Scientist: How does a nanobody grip a largely helical surface where charged side chains lie among aromatic and aliphatic ones? The target is a bacterial nitrogen starvation response protein of the MSMEG_0570 family.

Target: MPETNFQIQWPDGDQELCYSPSLVVKKYFNADQDYSLSEFVALSRTALQDGSDRVKAQFGFPCSKALGQLKIIEDKAKKYSNLSDPKVRLLKFIDVQPTE

Starting nanobody: QVQLVESGGGLVQAGASLRLSCAASGSIFGSKDYAIGWYRQAPGKQRELVAAIIESSDYINYADSVKGRFTISRDRAKNMVYLQMNSLKPEDTAVYYCNFDYEDPYEYHESWGQGTQVTVSS

Structure prediction before any mutation:
């Protein structure tokens, strides 16, 4: 199952490389686009749960790395809850090489 | 292997509408784990996602630059995907590609069309 990463910038400029167990995340987010904090968290939950469900279908177990990534995102988002209209920017995807 | 064929592109004036179609020539709709998308690529730019339907979650995504102007849809009975493009701007000039992907237990499958040119003159 191909994995990818999505690089984001938090409202304070801090950058993070986030994991996804599936390329489906590339259909949930647009590169070089801003998202409100609440929208980013909601989409991340949907996308990472979708990725975990795809892993579960393949291997019989949820993807702990995807769910761990979601928890990191949810926990870090709390640090920005006091900001006026906080934005998260999706910078780019960092792909695993295509199948040959 | 699924083949995708786009049609409906052309040269239009700013403010006009176009409807792009994508015909699939294989069995794509056997799983809820597929996603359908339209991408575009302007000269000298990277390919960008314009709109997507993610079947597994019923989520429909649009790039901010096209929200309110473009609508993605599909007809499962006809194996067709559409992109209705209204209020076209010169900035929408690009080659538009239809994309399908899905995952099975062992690998990822992805198909791309050949692209259809959309040119919007001012």
């Amino acid at each position: 199952m191909p994995e990818t990463n999505f690089q984001i910038q938090w409202p304070d400029g801090d950058q993070e490389l986030c994991y996804s167990p599936s390329l489906v995340v590339k259909k949930y987010f647009n590169a070089d686009q801003d998202y409100s904090l609440s929208e980013f968290v909601a989409l991340s939950r949907t996308a990472l749960q979708d990725g975990s469900d795809r892993v579960k279908a393949q291997f019989g177990f949820p993807c702990s790395k995807a769910l761990g990534q979601l928890k990191i995102i949810e926990d870090k988002a709390k640090k920005y809850s006091n900001l006026s209209d906080p934005k998260v920017r999706l910078l780019k995807f960092i792909d695993v090489q295509p199948t040959e | 292997q699924v083949q995708l064929v786009e049609s409906g592109g052309g040269l239009v004036q700013a403010g006009a509408s176009l409807r792009l179609s994508c015909a699939a020539s294989g069995s794509i709709f056997g799983s809820k784990d597929y996603a359908i998308g339209w991408y575009r690529q302007a000269p000298g730019k990277q390919r960008e996602l314009v709109a997507a339907i993610i079947e597994s979650s019923d989520y429909i995504n649009y790039a901010d630059s096209v929200k309110g102007r473009f609508t993605i849809s599909r007809d499962r009975a006809k194996n067709m995907v559409y992109l209705q493009m209204n209020s076209l701007k010169p900035e929408d000039t690009a080659v538009y590609y239809c994309n399908f992907d899905y995952e099975d237990p062992y690998e990822y499958h992805e198909s791309w069309g050949q692209g259809t040119q959309v040119t919007v003159s001012s």

Colleague: It has to pair those charges while covering the greasy patches between them. All the structures and binding effects here come from computation, not measurement. Numbering is sequential along each chain, not by an antibody scheme.

Scientist: The first round puts phenylalanine in place of both Ile36 and Ile54 in the binder. What do those isoleucines touch?

Colleague: Ile36 in CDR1 grazes the target's Lys27, and Ile54 in CDR2 rests against Lys27 and Tyr28. Computed binding goes down sharply, and no reliable pose emerges. The rings may be too bulky, though either change could be responsible.

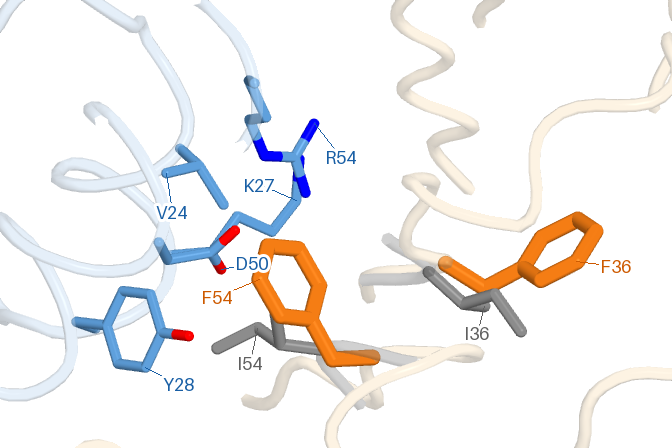
Phenylalanine at binder positions 36 and 54, overlaid on the earlier pose near Lys27 and Tyr28, with old side chains gray, new ones orange and target residues blue. Only one of the repeated predictions is pictured each time, with dashes for its possible hydrogen bonds; the discussion ignores those that don't recur across predictions.

Scientist: What about glutamate in place of Ala52, with serine in place of Pro105?

Colleague: Ala52 in CDR2 lies against the target's Lys27, while Pro105 in CDR3 contacts Gln58 through packing and a backbone hydrogen bond. This is a far poorer predicted binder. It docks differently, with Glu52 pairing with the target's Arg54 but close to the like charge of Asp50, and Ser105 brushing Pro2. Repulsion or a loosened loop could contribute.

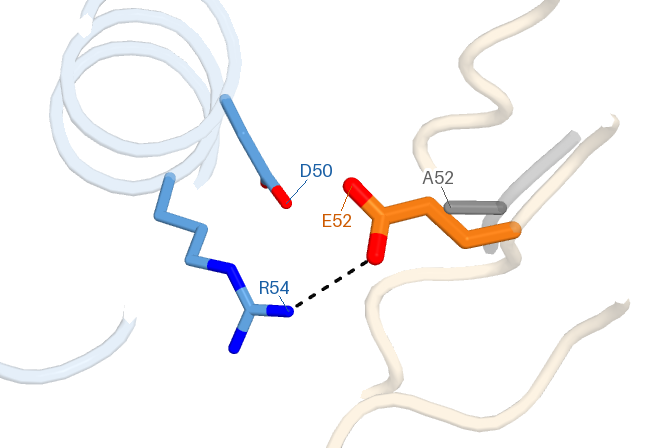
Glutamate in place of Ala52 near the target's Asp50 and Arg54, with the old binder overlaid on the new pose.

Scientist: And asparagine in place of Ile54, on its own?

Colleague: That replaces the side chain lying on the target's Lys27 and Tyr28. Predicted binding is greatly reduced, with no dependable pose. Asparagine is similar in size but polar, so this spot probably needs a hydrophobic surface.

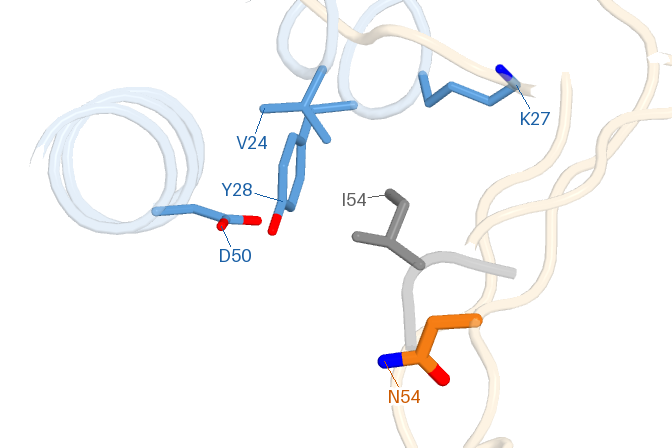
Asparagine in place of Ile54, overlaid on the earlier pose near the target's Lys27 and Tyr28.

Scientist: What does glycine in place of Ser56 do?

Colleague: This CDR2 serine hydrogen-bonds to the target's Asp50 and Arg54. Computed binding goes down steeply. Glycine makes no lasting contact, although the binder's Asp33 now leans on Arg54. A hydroxyl can both donate and accept hydrogen bonds, which likely suits it to bridging these opposite charges.

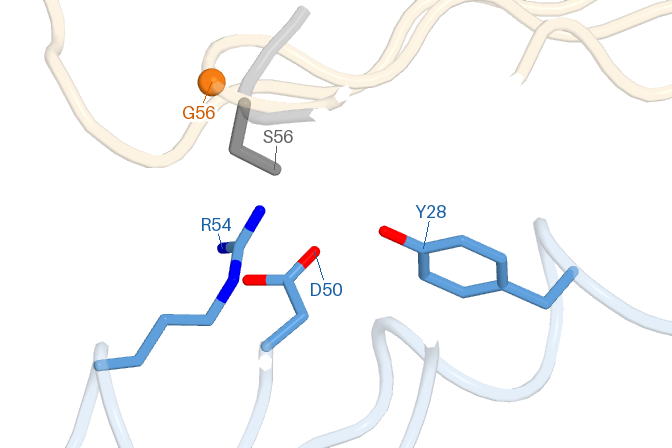
Glycine in place of Ser56, with the target's Tyr28, Asp50 and Arg54.

Scientist: Next is alanine in place of Tyr59, with glycine in place of Asp101.

Colleague: Tyr59 in CDR2 covers the target's Tyr28 and Leu43, and Asp101 in CDR3 forms a salt bridge with Lys27. Predicted binding is heavily reduced, and the pose becomes uncertain. Aromatic packing and a charge pair are removed together, so their costs cannot be separated.

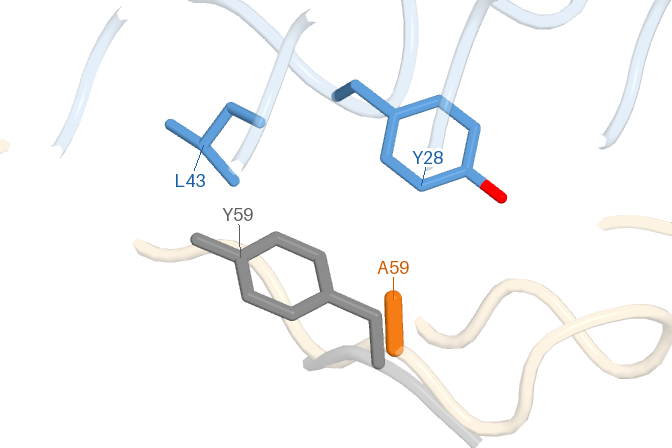
Alanine in place of Tyr59, with the target's Tyr28 and Leu43.

Scientist: How about serine in place of Ala35 and aspartate in place of Glu110?

Colleague: Ala35 in CDR1 touches the target's Lys27, while Glu110 in CDR3 has no regular partner. Predicted binding is essentially unchanged. Ser35 keeps the contact, presumably because it is still small, and Asp110 stays unengaged. Elsewhere, the binder's Lys67 pairs with Glu39, and its Glu103 moves from Met1 toward Ser22 and Leu23. The starting sequence remains the working design.

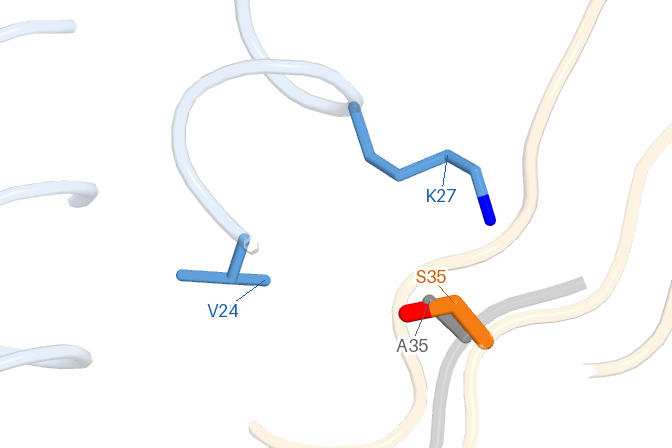
Serine in place of Ala35, with the target's Val24 and Lys27.

Scientist: What happens with arginine in place of Tyr108?

Colleague: That CDR3 tyrosine sits against the target's Pro2 and Leu23. The variant is a better predicted binder and becomes the working design. Arg108 keeps only Leu23, probably using its hydrocarbon stem. The binder's Asp33 gains packing on Arg54 and Asp101 on Lys27, while Tyr39 and Ala52 lose theirs on Lys27. These shifts do not clearly explain the gain.

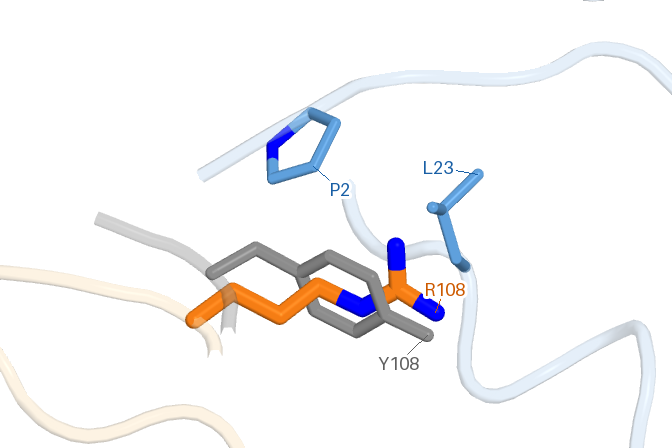
Arginine in place of Tyr108, with the target's Pro2 and Leu23.

Scientist: Then tyrosine in place of Asp33?

Colleague: Asp33 in CDR1 rests on the target's Arg54 and hydrogen-bonds to it through the backbone. Computed binding goes up, so this change is carried forward too. Tyr33 keeps the packing without the hydrogen bond. An aromatic ring may offer arginine a broader surface to lie against.

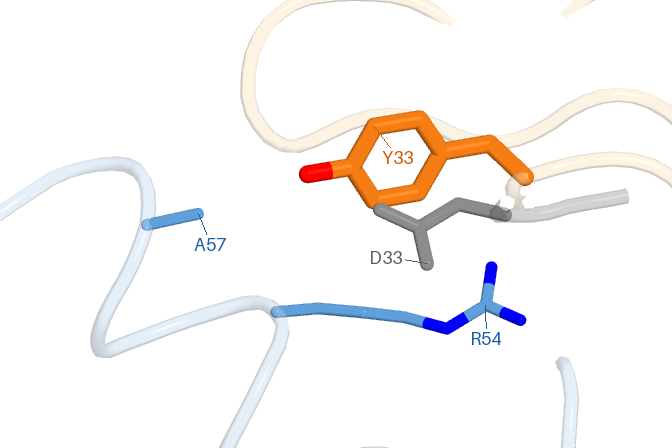
Tyrosine in place of Asp33, with the target's Arg54 and Ala57.

Scientist: What of glutamate in place of Ile54, with tryptophan in place of Asp101?

Colleague: Both old residues press on the target's Lys27, with Ile54 also touching Tyr28 and Asp101 supplying the salt bridge. The result is a much poorer predicted binder with no trustworthy pose. Putting charge in a hydrophobic spot and bulk where a charge pair was could each hurt.

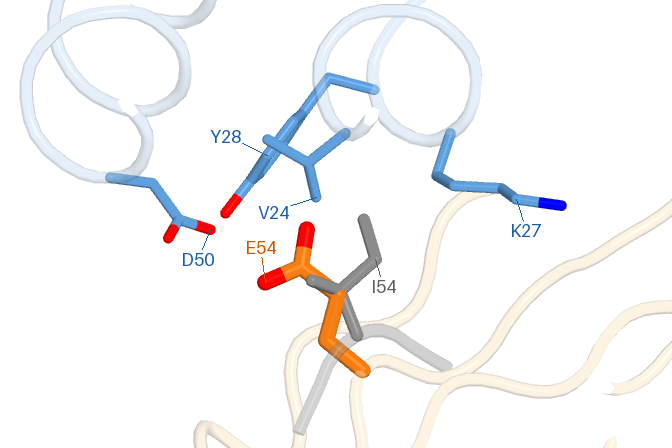
Glutamate in place of Ile54, overlaid on the earlier pose near the target's Lys27 and Tyr28.

Scientist: And aspartate in place of Tyr59, with histidine in place of Asn61?

Colleague: Tyr59 lies over the target's Tyr28 and Leu43. Nearby Asn61 hydrogen-bonds to Asn30 and the backbone of Lys27 and Tyr28. Computed binding goes down a long way. The binder shifts, leaving Asp59 skimming Gln49, His61 on Ala42, Leu43 and Thr46, and Tyr33 against Asp50 and Asp53. Its Leu49 and Ile54 leave Lys27, and Leu49 loses its bond to Asn30. The original pair apparently helps hold the binder in register.

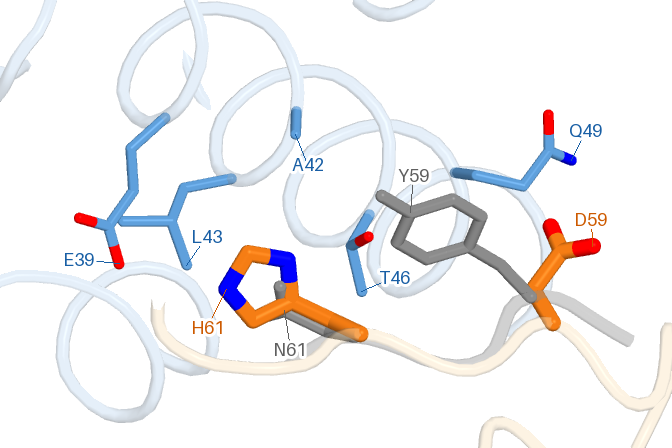
Aspartate at 59 and histidine at 61 near the target's Ala42, Leu43, Thr46 and Gln49, with the old binder overlaid on the new pose.

Scientist: Does arginine in place of Lys32 matter?

Colleague: This CDR1 lysine has no persistent target contact. Predicted binding stays about level, and the change is not kept. Arg32 only grazes the target's Arg54, so the position seems peripheral.

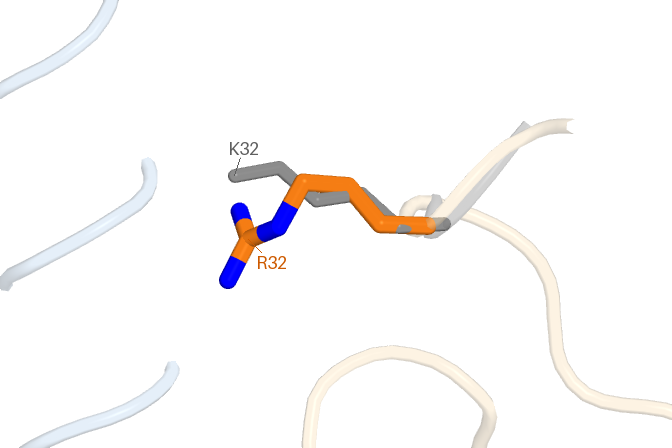
Arginine in place of Lys32, with no target residue near enough to draw.

Scientist: What about tryptophan in place of Tyr106?

Colleague: In the working design, this CDR3 tyrosine leans on the target's Gln58. Computed binding hardly moves. Trp106 makes the same contact, and the binder's Ala52 regains Lys27. The larger ring seems to add little, and tyrosine stays.

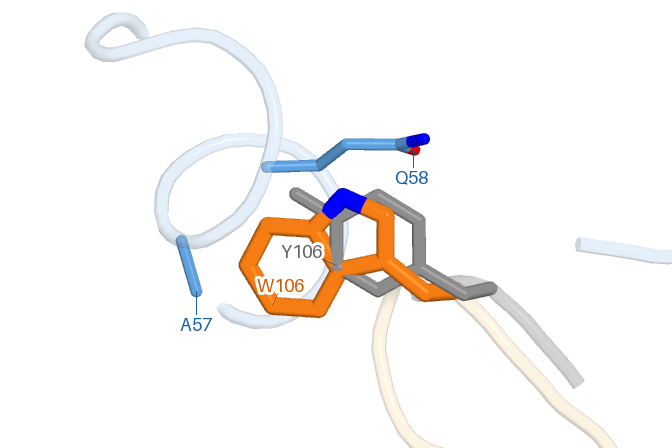
Tryptophan in place of Tyr106, with the target's Ala57 and Gln58.

Scientist: And phenylalanine in place of Tyr106?

Colleague: That removes the hydroxyl from the ring on the target's Gln58. Predicted binding is again about the same, so tyrosine remains. Phe106 only brushes Gln58, suggesting that this contact contributes little.

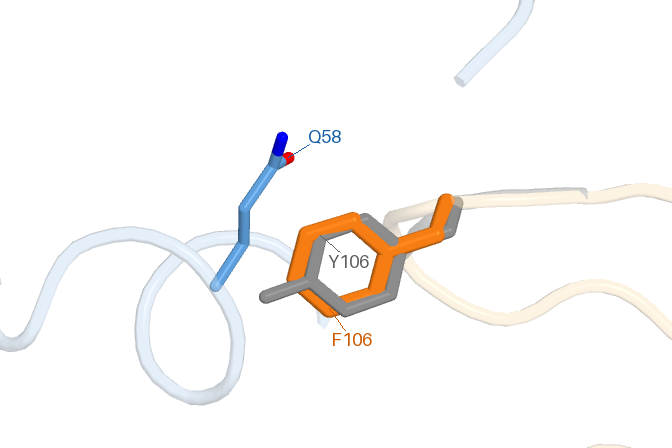
Phenylalanine in place of Tyr106, with the target's Gln58.

Scientist: How does tryptophan in place of Glu103 fare?

Colleague: This CDR3 glutamate touches the target's Met1, hydrogen-bonds to Ser22, and holds Arg54 by a salt bridge and a backbone hydrogen bond. Predicted binding is reduced. Trp103 merely rests on Arg54, and the binder's Pro105 loses its packing on Gln58. A ring evidently cannot replace this polar network.

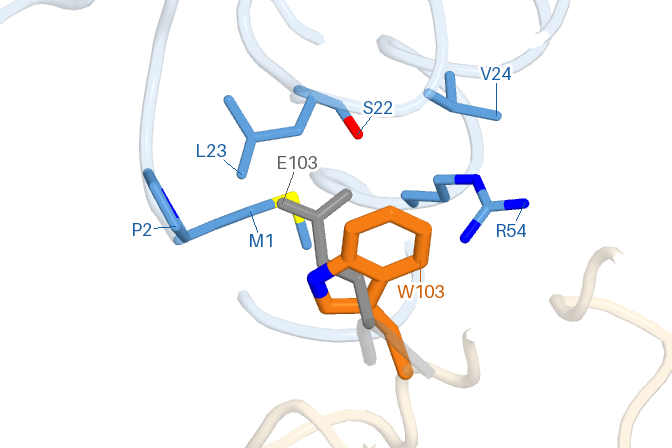
Tryptophan in place of Glu103, with target residues including Met1, Ser22 and Arg54.

Scientist: What does histidine in place of Asn61 do alone?

Colleague: It replaces the amide bonded to the target's Asn30 and the backbone of Lys27 and Tyr28. This is a poorer predicted binder. His61 keeps the Tyr28 and Asn30 bonds and touches Phe29, but loses Lys27, while the binder's Ser57 stops packing on Tyr28. The compact amide probably fits best. The larger drop in the earlier pairing suggests that aspartate at 59 added its own cost.

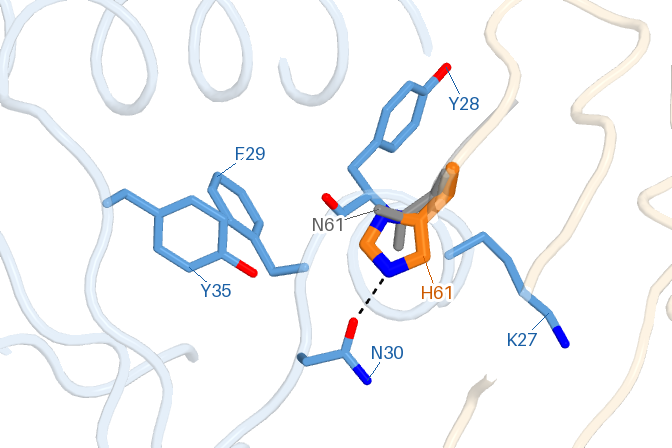
Histidine in place of Asn61, with target residues including Lys27, Tyr28, Phe29 and Asn30.

Scientist: And glycine in place of Asp58, with lysine in place of Tyr102?

Colleague: Neither Asp58 in CDR2 nor Tyr102 in CDR3 keeps steady contact with the target. Predicted binding is improved, and both changes join the working design. The new residues have no steady partners either, so contacts do not explain the gain. Loop shape or overall charge might, and neither change can take the credit alone.

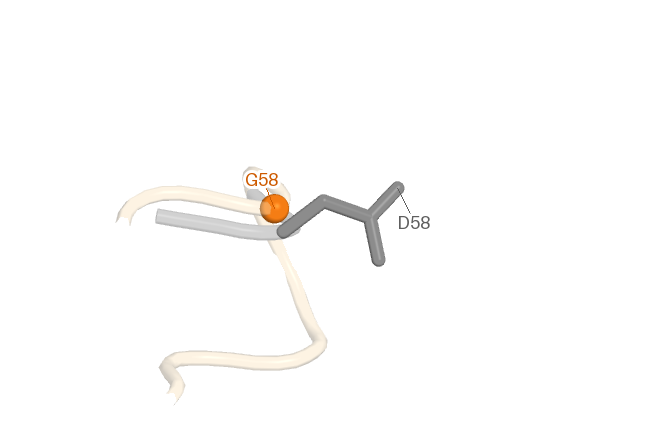
Glycine in place of Asp58, with no target residue near enough to draw.

Scientist: Which design comes out best overall?

Colleague: This last one, carrying Tyr33, Gly58, Lys102 and Arg108. It is a far better predicted binder than the start, and its interface is modelled with confidence.

Final nanobody: QVQLVESGGGLVQAGASLRLSCAASGSIFGSKYYAIGWYRQAPGKQRELVAAIIESSGYINYADSVKGRFTISRDRAKNMVYLQMNSLKPEDTAVYYCNFDKEDPYERHESWGQGTQVTVSS

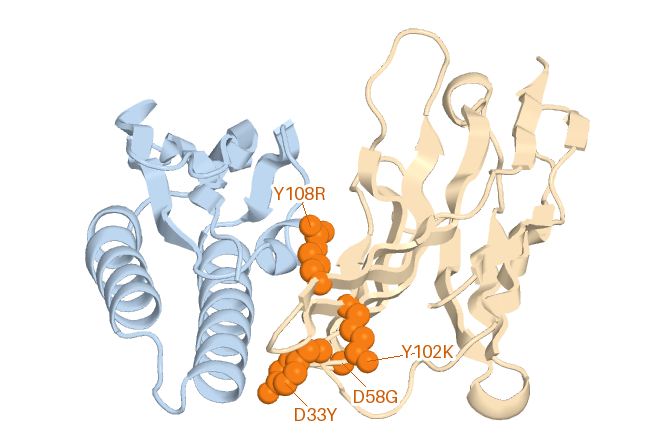
The whole final complex, with the target pale blue, the binder pale orange and side chains that differ from the start as orange spheres.

Scientist: So what does this target want from a binder?

Colleague: The predictions favor surrounding the target's Lys27 and Tyr28 with a mix of packing and polar partners. On the binder, that means aliphatic isoleucine at 54, an amide at 61 and a small residue at 35. An aromatic at 59 and an acid at 101 also appear important, though they are only changed alongside other positions.

Around the target's Arg54, they favor a hydroxyl at binder position 56 that also reaches Asp50, glutamate at 103 and tyrosine at 33. Arginine at 108 beside the target's Leu23 is preferred, as is the pairing of Gly58 with Lys102, for less obvious reasons. Positions 32 and 106 tolerate similar side chains.

They argue against polar residues at 54, removing the hydroxyl at 56, and swapping the hydrogen-bonding side chains at 61 or 103 for larger rings. Extra bulk or an acid at 52 or 54, against the target's Lys27, also looks risky, on the weaker evidence of paired changes.